# Fitting a minibinder to a Flammeovirga response regulatory domain

The binder covers two helices and their neighbouring loops on a response regulatory domain-containing protein from Flammeovirga. This surface has a hydrophobic middle and a rim of polar and charged side chains.

Target sequence: MMKDLKKVMLIDDEEMSIFINKLILNKMEDINKDIIVFNEAKSALFYLMNIDNEENIPDLILLDINMPDMNGWEFTEIYEAIQFKFKQPQLAILTTSLNPKDKQKAENLTVVDFFVNKPLSKEKVNSLLNVVRS

Starting binder, with 67 residues in three helices: MVDRMLDAFRRRFPSPRILRLLERFRDLFDRLRAEPASGEGSPEEIDEEMREAFRALLELVRAARAQ

The predicted pose of the binder on its target:
């Protein structure tokens, strides 16, 4: 069924990556097509810390690691301290990184629910939707 | 609520510096809710203040973990 992803947040500084991932997400019927994009980690954190309405809490956050100024790992250090009142977003690291230590690091972070290589695919999105509850 | 979120940071990081930092975040939240035409700082100035505030927050989080 399709109704559990009403809002998806995409955090990535690379325009082509954003374009491709939005294209894949928009093809999925179980996504409400409310995709909010931040090209800086700090702007995304500011948004998350300023949420006052359940409707604005993303269901899924897709986070790239390699960004200037504040990278994805630094994002997770602050994100871990954010307390969401109504629901907890799912956090997936979405990256082109080929460094195996990045996957290991993500697996050691409790707040990171998934580690996914770019680009998204229909299969990868479906996996995110199905595994969360199991 | 913004206040609830900031209060959680205050309880988790009980440092004298946290109060000043939370006031900076509250000011930034209020200014971004005001209309841009209000003349309350340029977008570039707000962005730089946000960068500095998050850098300070990251340092505080890291210092707490080192204890």
């Amino acid at each position: 069924m399709m109704k559990d992803l009403k809002k998806v947040m995409l955090i990535d500084d690379e325009e082509m990556s954003i374009f491709i991932n939005k294209l894949i997400l928009n093809k999925m019927e179980d996504i409400n097509k409310d995709i909010i994009v931040f090209n800086e980690a700090k702007s995304a954190l500011f948004y998350l810390m300023n949420i006052d309405n359940e409707e604005n809490i993303p269901d899924l956050i897709l986070l790239d690691i390699n960004m200037p100024d504040m990278n994805g790992w630094e994002f997770t250090e602050i994100y871990e301290a954010i307390q969401f009142k109504f629901k907890q977003p799912q956090l997936a690291i979405l990256t082109t990184s080929l460094n195996p230590k990045d996957k290991q690091k993500a697996e050691n972070l409790t707040v990171v629910d998934f580690f996914v290589n770019k680009p998204l695919s229909k299969e990868k999105v479906n996996s995110l939707l199905n595994v969360v509850r199991s | 609520m913004v206040d609830r979120m900031l209060d959680a940071f205050r309880r988790r990081f009980p440092s004298p510096r946290i109060l000043r930092l939370l006031e900076r975040f509250r000011d930034l939240f209020d200014r971004l809710r005001a209309e841009p035409a209000s003349g309350e700082g340029s977008p570039e100035e707000i962005d730089e203040e946000m960068r500095e505030a998050f850098r300070a927050l990251l340092e505080l989080v890291r210092a707490a973990r080192a204890q």

All structures and outcomes here are computed by a structure prediction model, and real binding may differ. Each variant is made from, and compared with, the best design so far, called the template. Mutations always refer to the binder.

## 1. L57Y

What does L57Y, in helix 3, do to predicted affinity?

It decreases sharply. Binder L57 rests against target I78, and with tyrosine there the binder cannot be placed reliably. The larger ring and its hydroxyl probably fit poorly in this hydrophobic spot. The starting design remains the template.

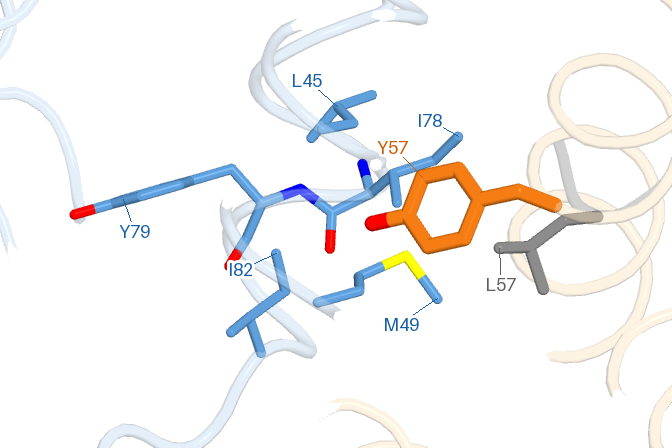
L57Y overlaid on the template's pose, with the old side chain gray, the new one orange, and target residues including L45, M49 and I78 blue. The close-ups each come from a single predicted structure, whose polar contacts are dashed; the text goes by what most predictions agree on, which may be fewer bonds.

## 2. F29I, R51E and R62H

How does F29I in helix 2 combine with R51E and R62H in helix 3?

Predicted affinity decreases greatly, and no dependable complex emerges. In the template, F29 covers target F46, M49 and N50, R51 forms a salt bridge with target D69, and R62 pairs with target E74 and E77. Losing the ring or either positive charge could be responsible.

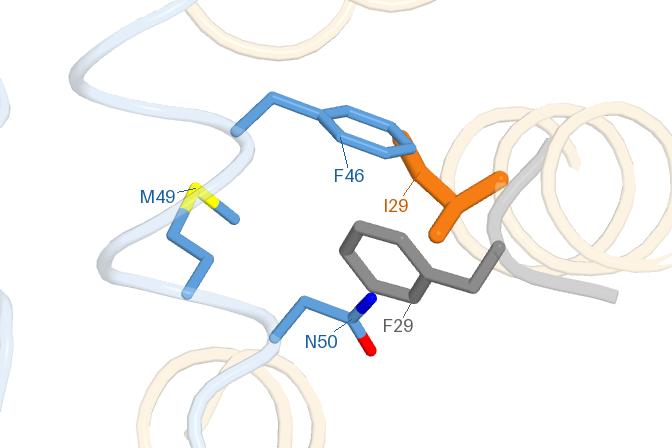
F29I overlaid on the template's pose, beside target F46, M49 and N50.

## 3. R11A

What follows from trimming a helix 1 arginine with R11A?

Predicted affinity is essentially unchanged. Binder R11 only grazes target Q83, and alanine makes no lasting contact, so there seems little to lose. The template keeps R11, since ties are not carried forward.

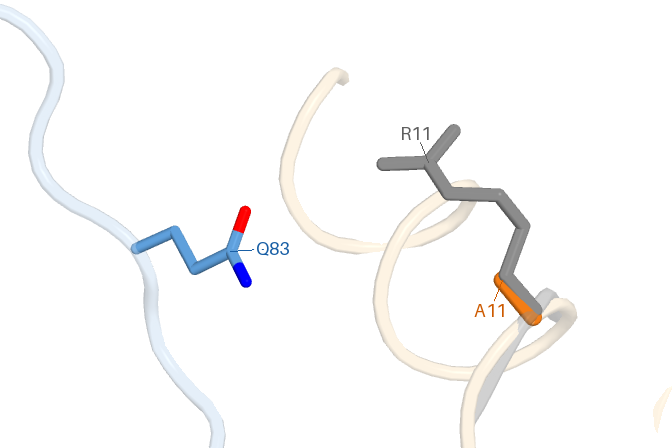
R11A near target Q83.

## 4. F29W

How does a larger ring in helix 2, F29W, fare?

Predicted affinity holds steady. Tryptophan keeps the phenylalanine's contacts with target F46 and N50 but leaves target M49, and binder R33 loses its hydrogen bond to target N50. The broad ring may preserve enough packing to compensate.

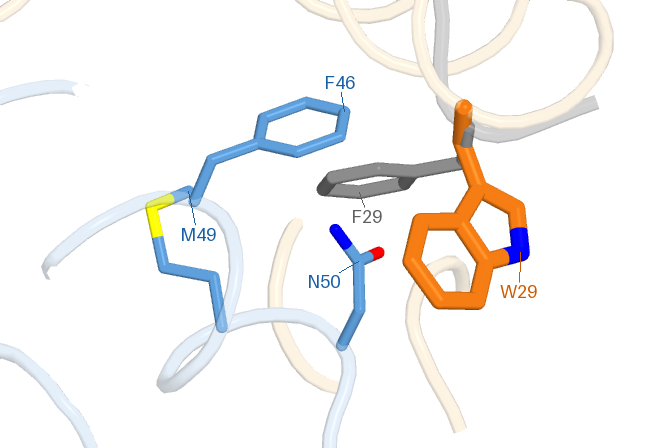
F29W with target F46, M49 and N50.

## 5. R65K

What happens when R65K exchanges one positive residue for another late in helix 3?

There is no appreciable change in predicted affinity. The arginine forms salt bridges with target E77 and E80, while lysine retains only the latter. The link from this position to target E77 appears dispensable.

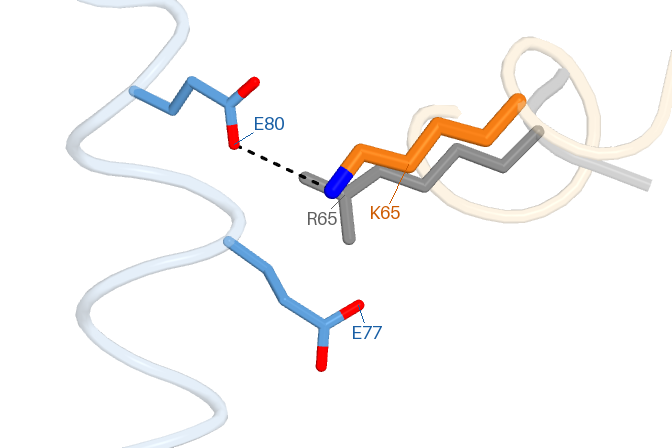
R65K with target E77 and E80.

## 6. R11Y

What does an aromatic ring do in helix 1, as R11Y?

The mutation leaves predicted affinity about level. The arginine's faint touch on target Q83 gives way to no stable contact. As with alanine, this suggests a position at the margin of the interface.

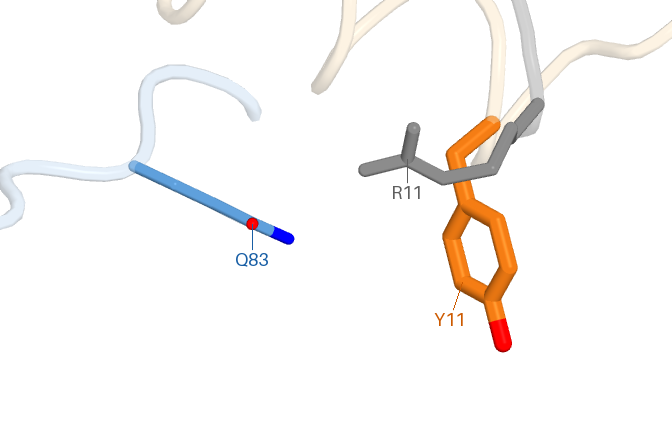
R11Y near target Q83.

## 7. R4D, D47I and R65Y

What is the result of R4D in helix 1 with D47I and R65Y in helix 3?

A large decrease in predicted affinity follows, and the binder's placement becomes uncertain. Aspartate might have relieved the repulsion between binder R4 and target K85. However, the other mutations remove charges that pair binder D47 with target K42, and binder R65 with target E77 and E80. Those losses are plausible causes, though neither is tested alone.

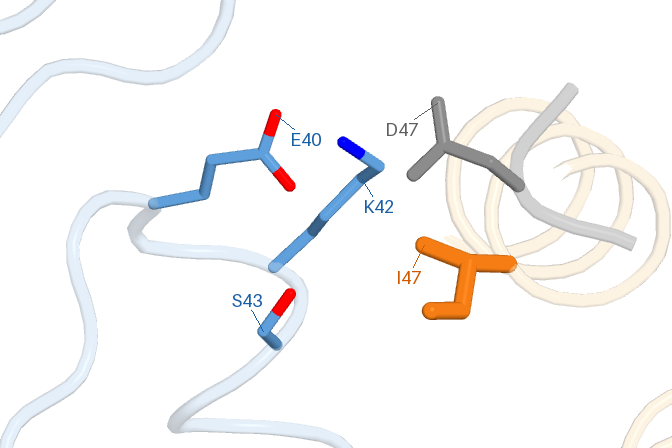
D47I overlaid on the template's pose, near target E40, K42 and S43.

## 8. F54D, L57V and L58I

How does the binder respond to F54D, L57V and L58I, all in helix 3?

Its predicted affinity decreases steeply, with no trustworthy bound arrangement. Binder F54 sits among target K42, L45, F46, M49 and M70, and both leucines touch target I78. Burying aspartate is probably costly, and valine and isoleucine suit helices less well than leucine, so all three mutations may contribute.

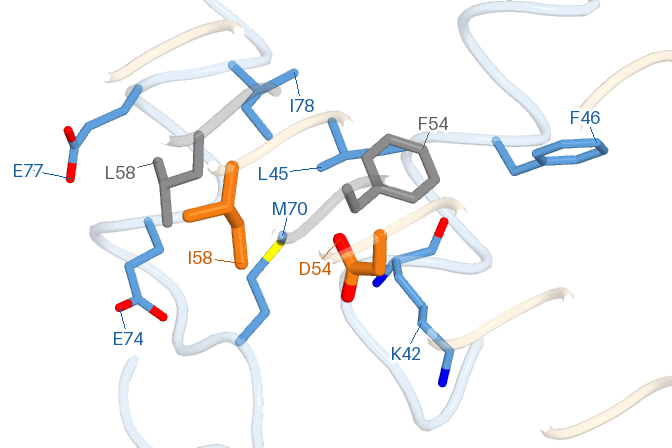
F54D and L58I overlaid on the template's pose, with target residues including L45, F46, E74 and I78.

## 9. M50E

What comes of placing a negative charge in helix 3 with M50E?

Predicted affinity increases greatly. The methionine lies against target K42 and F46. Glutamate gives up the ring contact but forms a salt bridge with target K42 and a hydrogen bond with target S43, which apparently outweigh the nearby negative charge of target E40.

Contacts also shift at the binder's N-terminus, where M1 now meets target I82 and F84, and V2 moves from target N50 to M49. This variant becomes the template.

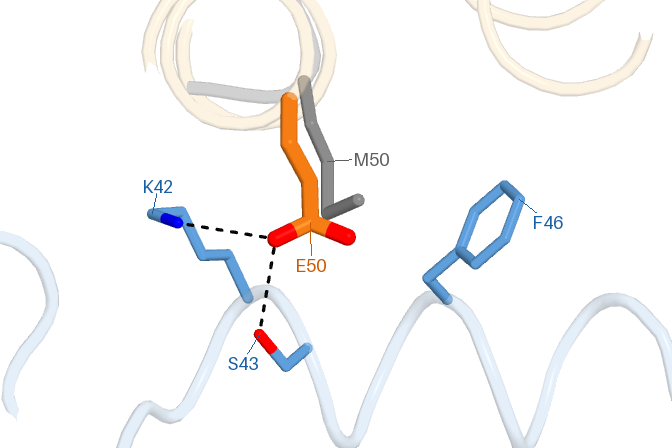
M50E with target K42, S43 and F46.

## 10. F54K

Where does F54K, in the middle of helix 3, take predicted affinity?

It decreases drastically, and no convincing complex is modelled. Binder F54 nestles against target K42, L45, F46 and M49. Lysine would bring a charge into largely hydrophobic surroundings, beside another lysine. Together with the variant containing F54D, this suggests that the site tolerates neither charge.

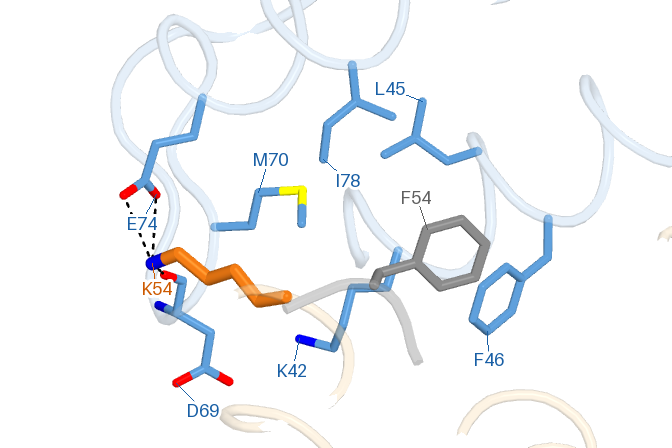
F54K among target residues including K42, L45, F46 and M70.

## 11. V2P, P36I and R51S

What do V2P, P36I and R51S, one in each helix, do together?

Predicted affinity increases. Binder P2 keeps the valine's contact with target M49, and binder I36 reaches target F46, which the old proline does not steadily touch. Binder R51 pairs with target D69 but sits near the positive target K42; serine hydrogen-bonds to both without that repulsion.

Elsewhere, binder M1 adds contacts with target M49 and I51, while binder E50 loses its salt bridge to target K42. Added packing and relieved repulsion may both help, but their shares are unknown. All three mutations enter the template.

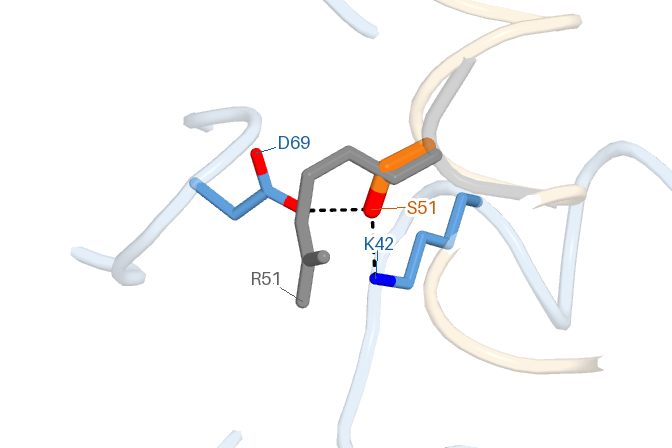
R51S with target K42 and D69.

## 12. M1G

What is the effect of removing the binder's first side chain with M1G?

Predicted affinity stays much the same. The methionine touches target M49, I51, I82 and F84, whereas glycine makes a hydrogen bond between its backbone and that of target M49. That bond may compensate, or packing by a flexible chain end may simply be worth little.

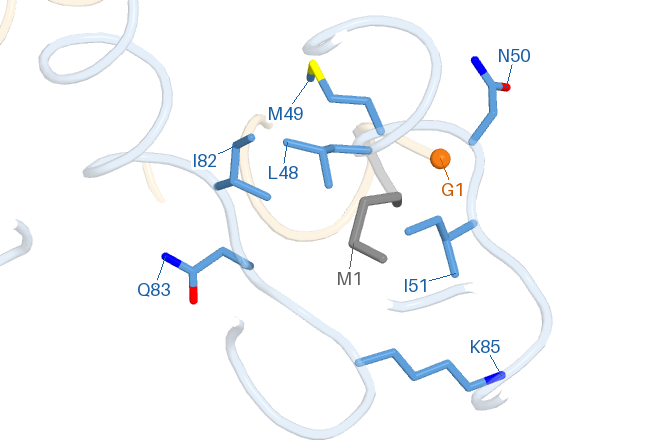
M1G near target residues including M49, I51 and I82.

## 13. R55N

How does R55N, in helix 3, compare with the template?

Predicted affinity decreases. Binder R55 forms a salt bridge with target D69, while the shorter, neutral asparagine finds no steady partner. Binder S51 also loses its hydrogen bond to that aspartate. Leaving target D69 without these partners probably explains the cost, and the template keeps R55.

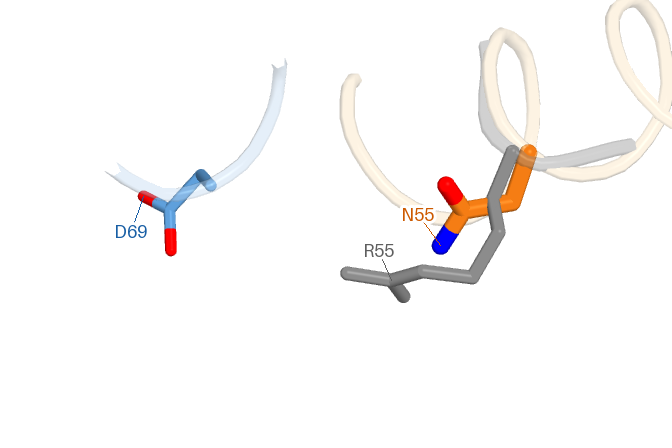
R55N with target D69.

## 14. R33I, D47Q and L58F

What happens with R33I in helix 2 plus D47Q and L58F in helix 3?

The variant shows a large decrease in predicted affinity. Binder I33 still touches target F46 but cannot keep the arginine's hydrogen bond to target N50. Binder Q47 loses the aspartate's salt bridge and backbone hydrogen bond to target K42. Binder F58 adds target M70 to the leucine's contacts with target E74, E77 and I78, while binder M5 and F25 part from target M49.

Variant 4 loses the same bond to target N50 without penalty, which points tentatively to D47Q or the bulk of L58F.

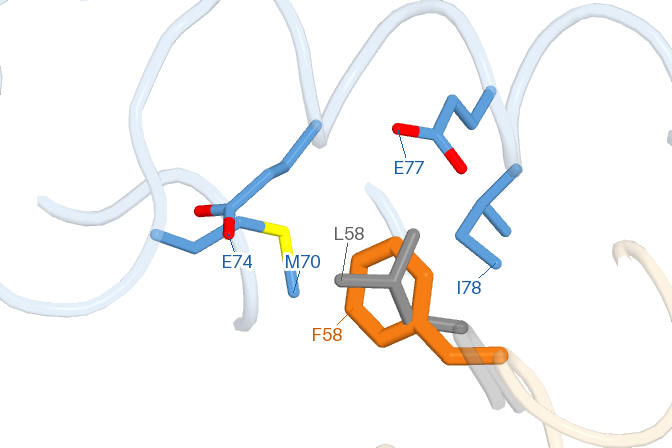
L58F with target M70, E74, E77 and I78.

## 15. M1G, F29Y and E49V

How does terminal M1G fare alongside F29Y in helix 2 and E49V in helix 3?

Predicted affinity barely moves. Glycine again bonds to the backbone of target M49. Tyrosine preserves the ring's packing against target F46 and M49 and hydrogen-bonds to target N50. Binder position 49 has no lasting contact before or after. Hydrogen bonds from binder D47 to target K42 and binder S51 to target D69 disappear, so gains and losses may be small or may cancel.

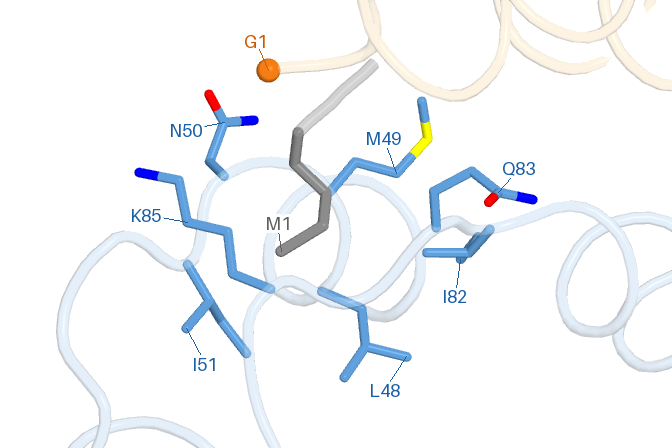
M1G beside target residues including M49, N50 and I51.

## 16. A8I

What does extra bulk in helix 1, from A8I, bring?

It brings no clear change in predicted affinity. Isoleucine reaches target Q83, which the template's alanine does not steadily touch, and binder S51 loses its hydrogen bond to target D69. A hydrophobic contact with a polar rim residue probably offers little.

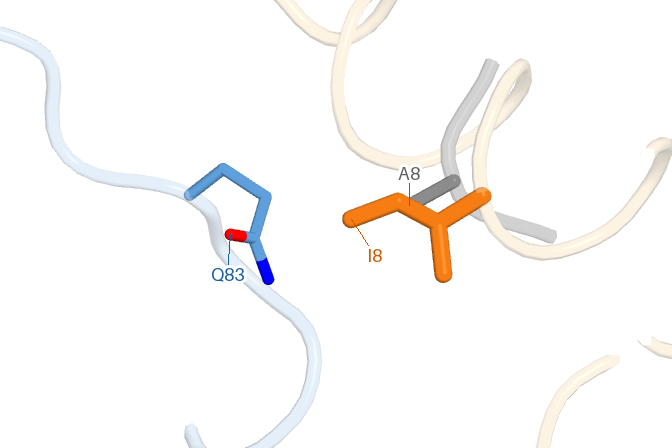
A8I with target Q83.

## 17. F13Y

What happens when F13Y adds a hydroxyl in the loop after helix 1?

Predicted affinity is about as before. Although binder F13 touches target A81 in the starting design, it has no persistent contact in this template, and neither does tyrosine. The hydroxyl seems to find no partner on the target.

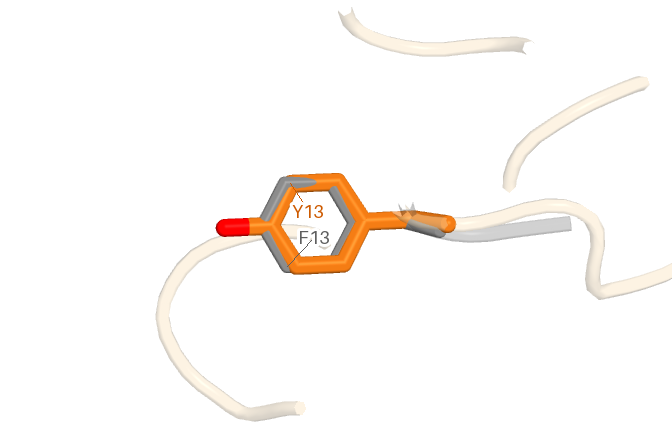
F13Y, with no target residue close enough to be drawn.

## What the target wants from a binder

The best design is variant 11, carrying V2P, P36I, M50E and R51S. Its interface is confidently modelled, and its predicted affinity is far above the starting design's.

Final sequence: MPDRMLDAFRRRFPSPRILRLLERFRDLFDRLRAEIASGEGSPEEIDEEESEAFRALLELVRAARAQ

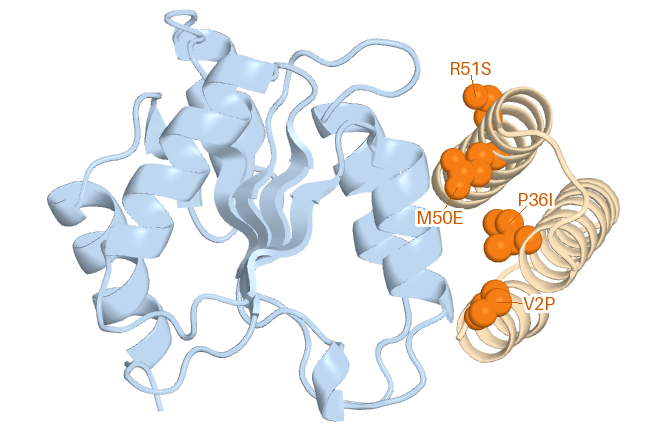
The final complex, with the target pale blue, the binder pale orange, and side chains that differ from the start as orange spheres.

At the centre, the predictions favor hydrophobic side chains: binder F54 against target L45, F46 and M49, and binder L57 and L58 against target I78. Binder F29, L32 and I36 surround target F46, and position 29 accepts other aromatic rings.

At the rim, they favor matched polar groups. Binder D47 and E50 lie by target K42 and S43, a small polar S51 links target K42 and D69, and positive R55 pairs with target D69. Single mutations support E50 and R55, whereas D47 and S51 change only in combinations. Binder R62 and R65 meet the acidic patch of target E74, E77 and E80, with lysine also serving at 65.

Binder positions 1, 8, 11 and 13 tolerate the mutations tried without gain. The predictions argue against a charge at binder position 54, tyrosine at 57, and stripping away the charged partners of the target's rim.